# A minibinder against a bacterial four-helix bundle protein

Our target was a four-helix bundle protein from bacteria.

Target sequence: MTELELKERFKKFSIRIIKMVDSMPDTISGRAIGSQVVRSGTSPAANYRAACLGKSEKDFLNKLKMVEEELDETSHWLEVIMETGMLPENRVKPLYTECLELLKIIISSIVSTRKHLDCIK

Starting binder sequence: MSPLRRRFLREFLEDLALIAILAAHLRRHPGTDAARRSARYIRRTARHAVQLTRDFVRDHPEEARQQ

Here is the predicted structure of the unmutated complex.
Amino acid sequence: MTELELKERFKKFSIRIIKMVDSMPDTISGRAIGSQVVRSGTSPAANYRAACLGKSEKDFLNKLKMVEEELDETSHWLEVIMETGMLPENRVKPLYTECLELLKIIISSIVSTRKHLDCIK
Amino acid sequence: MSPLRRRFLREFLEDLALIAILAAHLRRHPGTDAARRSARYIRRTARHAVQLTRDFVRDHPEEARQQ
Repeated sequence: MTELELKERFKKFSIRIIKMVDSMPDTISGRAIGSQVVRSGTSPAANYRAACLGKSEKDFLNKLKMVEEELDETSHWLEVIMETGMLPENRVKPLYTECLELLKIIISSIVSTRKHLDCIK
Repeated sequence: MSPLRRRFLREFLEDLALIAILAAHLRRHPGTDAARRSARYIRRTARHAVQLTRDFVRDHPEEARQQ
């Protein structure tokens, strides 16, 4: 998977998160969780793009770790959304699955980048 | 109730609601990574609620006083 393909995949993920949040209940709880997940779910696209523009491989690694944290947080909010029944599970589950797949890709990239940095010491 | 006080109370209640949901999630998943994440987000949300209150008192002292 190329960097360009992954940037596009994060952009699509961000759009799906935004659309999900627009469907959340207009309650205290819905607004509280919606605010958290819209931030954490849209930041990966921006931070991955920033990682690709980075000045060094160390900067790239640091930005990937930020993306990993954001995806992990997003997965958590999606679990809570499903568990509370705030949205139907069939609406949220595909987005949750994509979140976990993006997380695996980012973890693989972190491992590869760390190995490369260790080889060039 | 003034619009400033109403906005502050709404945001504060949202933080409390988030903490309550996270505490329930933590209790259902004891000793897991999910529980550790919920605990972390509880702490972050509590810090936000404290800062929200400090900012309101600083920026709107007349609104913060009891009538």

Every structure and binding outcome you will meet here came from prediction, and none from measurement.

## 1. p.Ser38Arg

Following p.Ser38Arg, predicted binding to the target was greatly reduced. Ser38, on the binder's second helix, had donated or accepted a hydrogen bond with target His76, and with arginine there the binder could not be placed reliably. Perhaps a long, charged side chain was too much for a spot that suited serine. We kept the parent sequence.

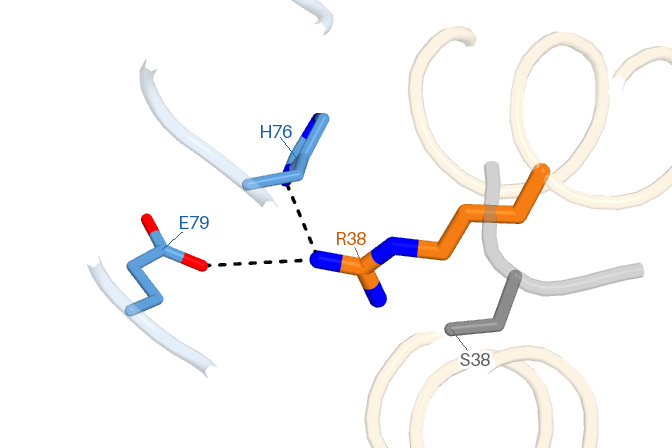
Here p.Ser38Arg appears with target His76 and Glu79, the old side chain in gray, the new in orange and target residues in blue. Here and below, any dashes link polar atoms that lie close in one sampled model; the text goes by what most predictions agree on, which may be fewer bonds.

## 2. p.Arg44Asn

The p.Arg44Asn variant was predicted to be a far worse binder than the parent sequence. Further along the second helix, Arg44 had made a hydrogen bond to target Gln36 and a salt bridge to Glu73, despite lying near the target's positively charged Arg39. The variant gave no trustworthy complex. Asparagine is short and neutral, so I suspect that losing reach and charge outweighed any relief from repulsion.

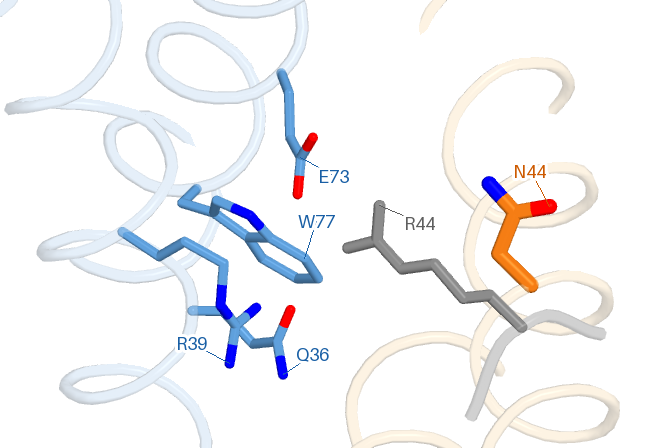
This view shows p.Arg44Asn with target Gln36, Arg39, Glu73 and Trp77.

## 3. p.Ala34Tyr

For variant p.Ala34Tyr, computed affinity was lower than that of the parent sequence. Ala34, near the start of the binder's second helix, had only grazed target His76. You might see that as room to grow, but tyrosine left the binding arrangement uncertain. Its ring may have been too bulky, and we stayed with alanine.

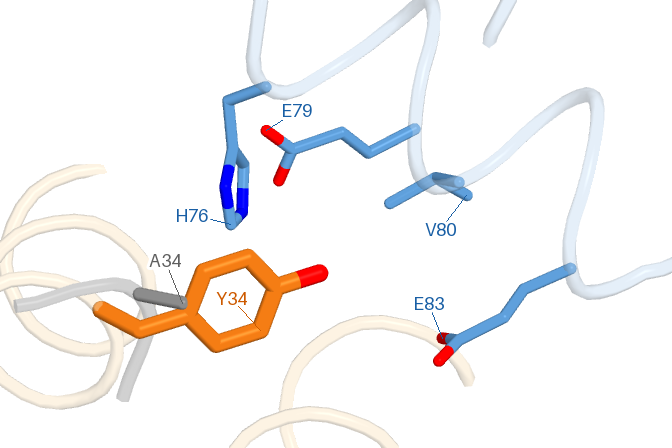
Target His76, Glu79, Val80 and Glu83 accompany p.Ala34Tyr.

## 4. p.His25Ser

With p.His25Ser in place, the prediction was that binding would be compromised. His25, on the binder's first helix, had packed against target Val80, whereas serine made a hydrogen bond to Glu83 instead. Notice that a new hydrogen bond was not enough. Covering the nonpolar valine with a ring was probably worth more, and His25 stayed.

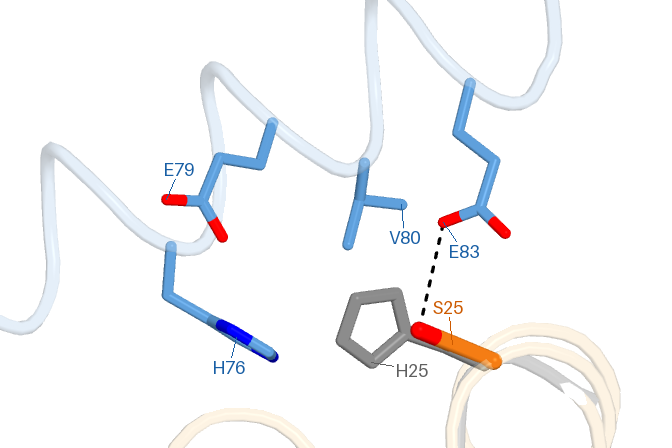
We see p.His25Ser alongside target His76, Glu79, Val80 and Glu83.

## 5. p.His29Asp

After p.His29Asp, modelled binding deteriorated sharply. His29, in the loop between the binder's helices, had formed a hydrogen bond with target Glu83. No dependable pose emerged for the variant. Aspartate would have set one negative charge against another, a plausible reason for the decline, and the replacement was dropped.

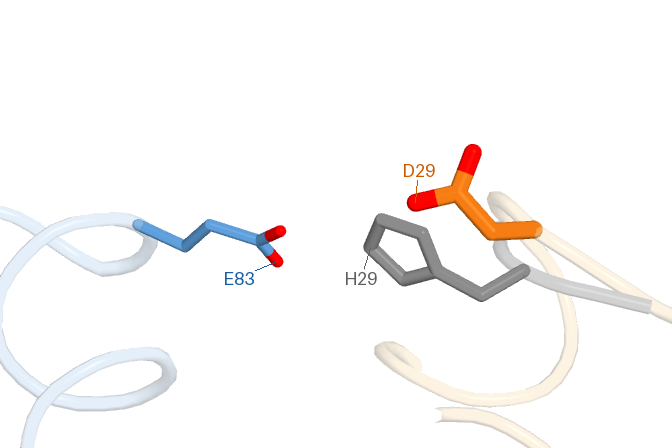
This close-up pairs p.His29Asp with target Glu83.

## 6. p.Leu18Asp

The replacement p.Leu18Asp made the binder, by prediction, bind much less well. From the middle of the first helix, Leu18 had rested against target Gln36 and Trp77. With aspartate, the model could not settle on a complex. Burying a charge beside a tryptophan ring is costly, and leucine's nonpolar surface was likely missed as well. The parent sequence stood.

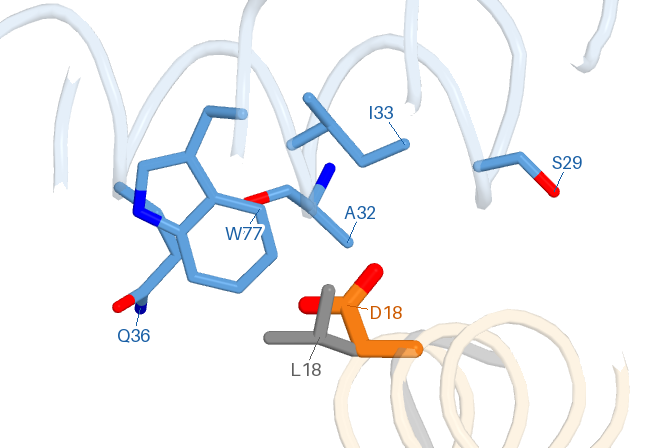
The p.Leu18Asp variant is laid onto the earlier design's pose, with target Ala32, Ile33, Gln36 and Trp77.

## 7. p.Arg28His

Following p.Arg28His, expected binding was severely weakened. Arg28, at the end of the binder's first helix, had formed a salt bridge with target Glu83, and the histidine variant had no convincing placement. Histidine is shorter and mostly uncharged at neutral pH, so it presumably could not sustain that pairing. We retained arginine.

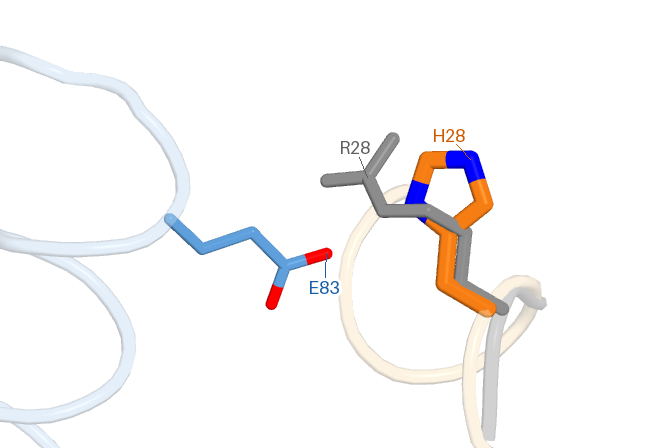
Target Glu83 is drawn with p.Arg28His.

## 8. p.Arg37Thr + p.Tyr41His

The p.Arg37Thr + p.Tyr41His variant was computed to be a much poorer binder than the parent sequence. Both positions lay on the second helix. Arg37 had made salt bridges to target Asp72 and Glu79, while packing on His76 and hydrogen bonding to it. Tyr41 had lain against target Glu73, His76 and Trp77.

The variant could not be positioned with confidence. Threonine removed a charge and histidine offered a smaller, more polar ring, but I could not divide the blame between them. Neither was kept.

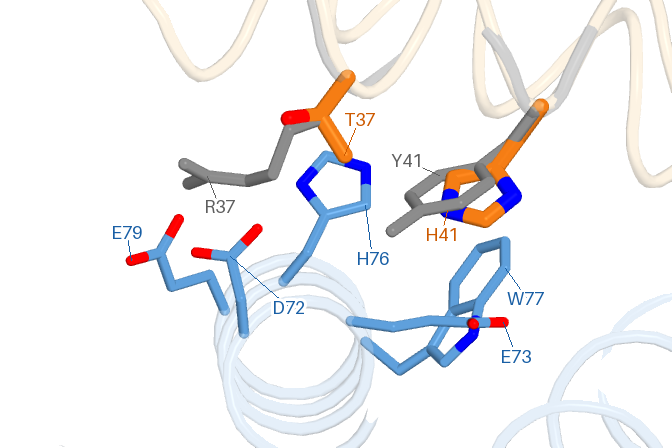
Here p.Arg37Thr + p.Tyr41His is shown with target Asp72, Glu73, His76, Trp77 and Glu79.

## 9. p.Ala17Ser + p.Ser38Thr

For variant p.Ala17Ser + p.Ser38Thr, predicted affinity was far below that of the parent sequence. Ala17, on the first helix, had brushed target Ile28 and Ser29, and Ser38 had held its hydrogen bond to target His76. These look like mild replacements, yet no reliable complex resulted. A hydroxyl near the isoleucine or an extra methyl near the histidine could have been responsible, and we discarded both.

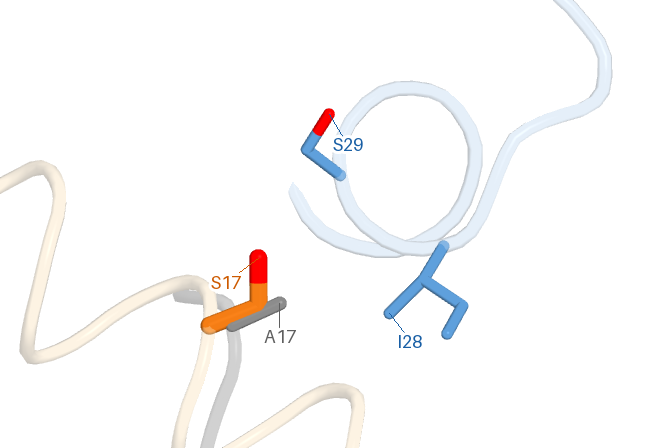
This view shows p.Ala17Ser with target Ile28 and Ser29.

## 10. p.Ala34Ser + p.Asp55Glu

With p.Ala34Ser + p.Asp55Glu, the prediction was that binding would be improved. Ser34 lightly touched target Glu79 as well as His76, which alanine had already grazed. Position 55, far along the second helix, made no lasting target contact with either side chain. Meanwhile, binder Arg37 traded its hydrogen bond to target His76 for bonds to Ser75 and the backbone of Asp72.

A small polar residue may have suited this polar edge, but the two replacements were never separated, so neither could claim the credit. Together they entered the new parent sequence.

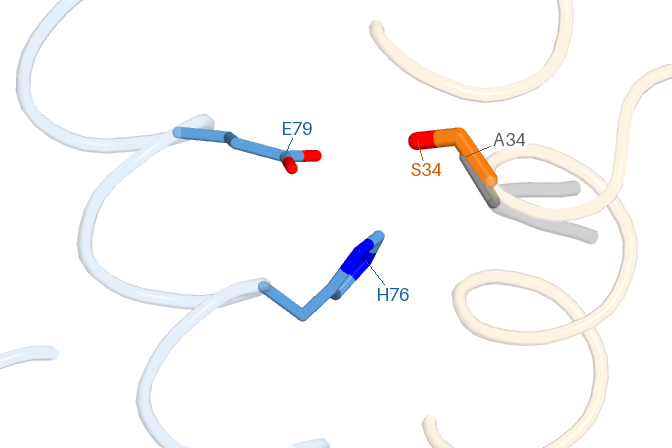
We see p.Ala34Ser alongside target His76 and Glu79.

## 11. p.Ser34Ala + p.Tyr41Met

After p.Ser34Ala + p.Tyr41Met, predicted binding fell steeply. The binder gave up the serine that skimmed target His76 and Glu79, along with the tyrosine that lay on Glu73, His76 and Trp77, and its pose became uncertain. Since alanine had been tolerated in the starting design, I suspected the exchange of a flat ring for flexible methionine, though this pair could not prove it. Ser34 and Tyr41 remained.

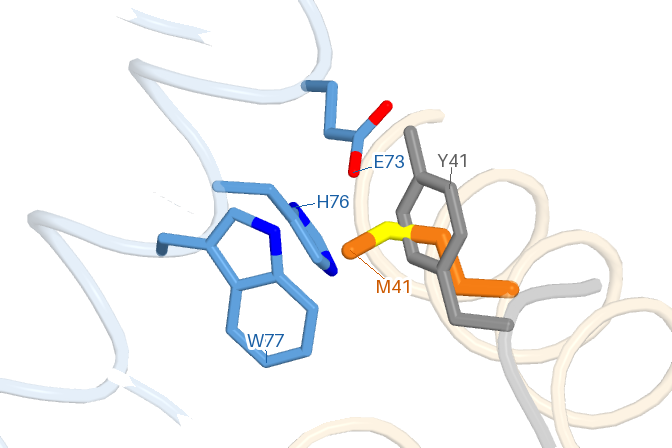
Target Glu73, His76 and Trp77 accompany p.Tyr41Met.

## 12. p.Glu14Leu

The replacement p.Glu14Leu made the binder, by prediction, bind better. On the first helix, Glu14 had formed a salt bridge with target Arg31 and packed against Ala32. Leucine gave up the salt bridge and packed against both residues. Remember that arginine has a hydrocarbon stem as well as a charged tip. Covering that stem and the neighboring alanine may have been more useful than pairing charges, and Leu14 joined the parent sequence.

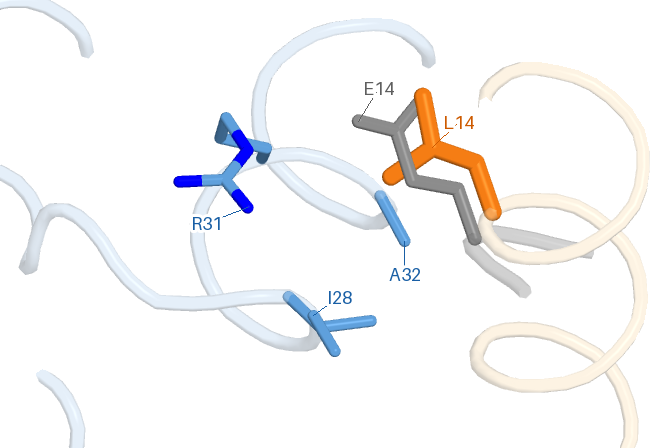
This close-up shows p.Glu14Leu with target Ile28, Arg31 and Ala32.

## 13. p.Leu18Gln

Following p.Leu18Gln, modelled binding was drastically reduced. In this parent sequence, Leu18 had nestled against target Ile33, Gln36 and Trp77, and with glutamine no credible complex was found. Glutamine is neutral, so charge alone was unlikely to explain the earlier aspartate result. Both variants suggested that this site needed a nonpolar side chain, and we kept leucine.

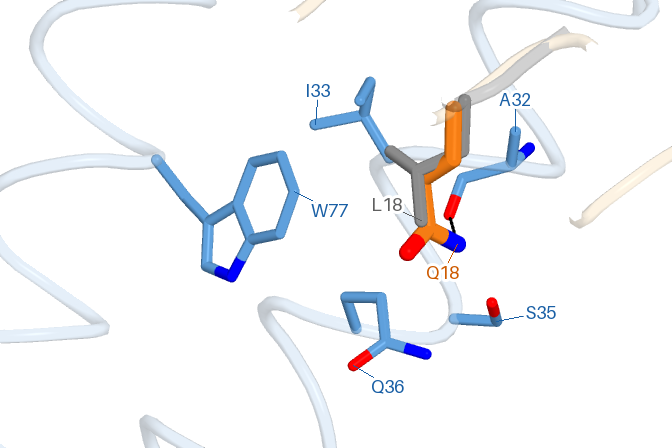
Here p.Leu18Gln appears with target Ala32, Ile33, Gln36 and Trp77.

## 14. p.Arg37Lys

The p.Arg37Lys variant was predicted to be a better binder than the parent sequence. Arg37 had made salt bridges to target Asp72 and Glu79, hydrogen bonded to Ser75 and the Asp72 backbone, and packed on His76. Lysine kept only the Asp72 salt bridge and the His76 packing. Elsewhere, binder His25 lost a hydrogen bond it had been making to target Glu83.

These contacts did not explain the gain, although they suggested that a positive charge on a long stem was sufficient here. Lys37 was carried forward.

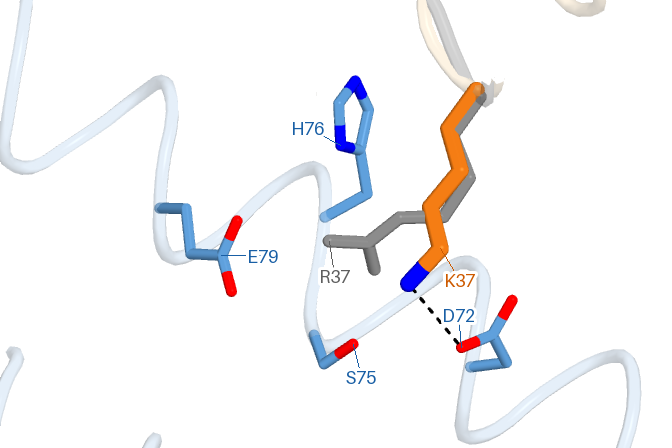
Target Asp72, Ser75, His76 and Glu79 are drawn with p.Arg37Lys.

## 15. p.Tyr41Gly

For variant p.Tyr41Gly, computed affinity was much lower than that of the parent sequence. This time the tyrosine was replaced on its own. Its ring had covered target Glu73, His76 and Trp77, and without it the binder had no dependable placement. Glycine offers no side chain for packing and tends to loosen helices, so both effects could have contributed. Tyr41 stayed.

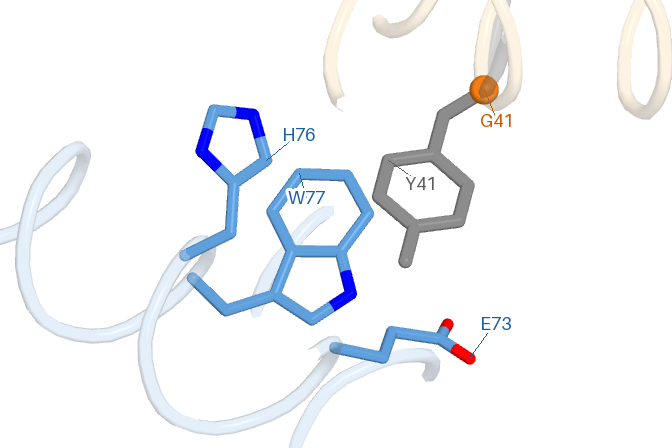
This view shows p.Tyr41Gly with target Glu73, His76 and Trp77.

## 16. p.Ser38Val + p.Tyr41Asp

With p.Ser38Val + p.Tyr41Asp, the prediction was that binding would be badly compromised. The model could not place this binder confidently. Valine lacked the hydroxyl that had bonded to target His76, while aspartate replaced the ring on His76 and Trp77 and would have brought a negative charge toward Glu73. Either could have done the damage, and neither was retained.

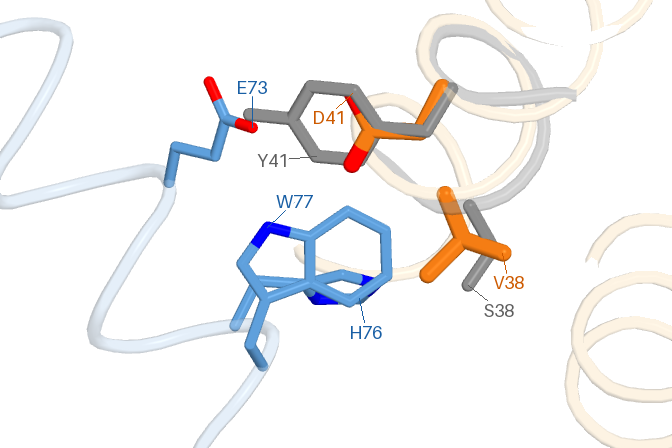
The p.Ser38Val + p.Tyr41Asp variant is laid onto the earlier design's pose, with target Glu73, His76 and Trp77.

## What the predictions favored

That left variant 14 as our best design, carrying p.Glu14Leu + p.Ala34Ser + p.Arg37Lys + p.Asp55Glu. It was predicted to bind far better than the starting design, with a confidently modelled interface.

Final binder sequence: MSPLRRRFLREFLLDLALIAILAAHLRRHPGTDSARKSARYIRRTARHAVQLTREFVRDHPEEARQQ

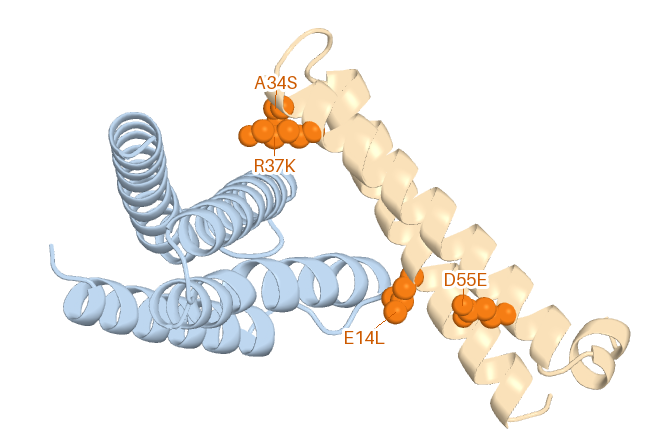
The whole final complex is shown with the target in pale blue, the binder in pale orange and the side chains that differ from the start as orange spheres.

So what did this target want? On the binder's first helix, the predictions favored nonpolar packing: Leu14 against target Arg31 and Ala32, Leu18 against Ile33, Gln36 and Trp77, and a ring at position 25 over Val80. Binder Leu13, Ile21 and Leu22 extended that surface, although we never varied them. Around the turn, binder Arg28 and His29 supplied a positive charge and a hydrogen bond to target Glu83.

On the second helix, the predictions favored small residues at 34 and 38, with Ser38 bonding to target His76, and the ring of Tyr41 across Glu73, His76 and Trp77. Long, positive side chains met the target's acids, with Lys37 and the untested Arg40 reaching Asp72, and Arg44 reaching Glu73.

They argued against polar residues at binder position 18, bulk at 34 or 38, an acid facing target Glu83, and the loss of Arg28, Tyr41 or Arg44. And they gave us little reason to chase polar contacts for their own sake, since predicted binding improved twice when a salt bridge was given up.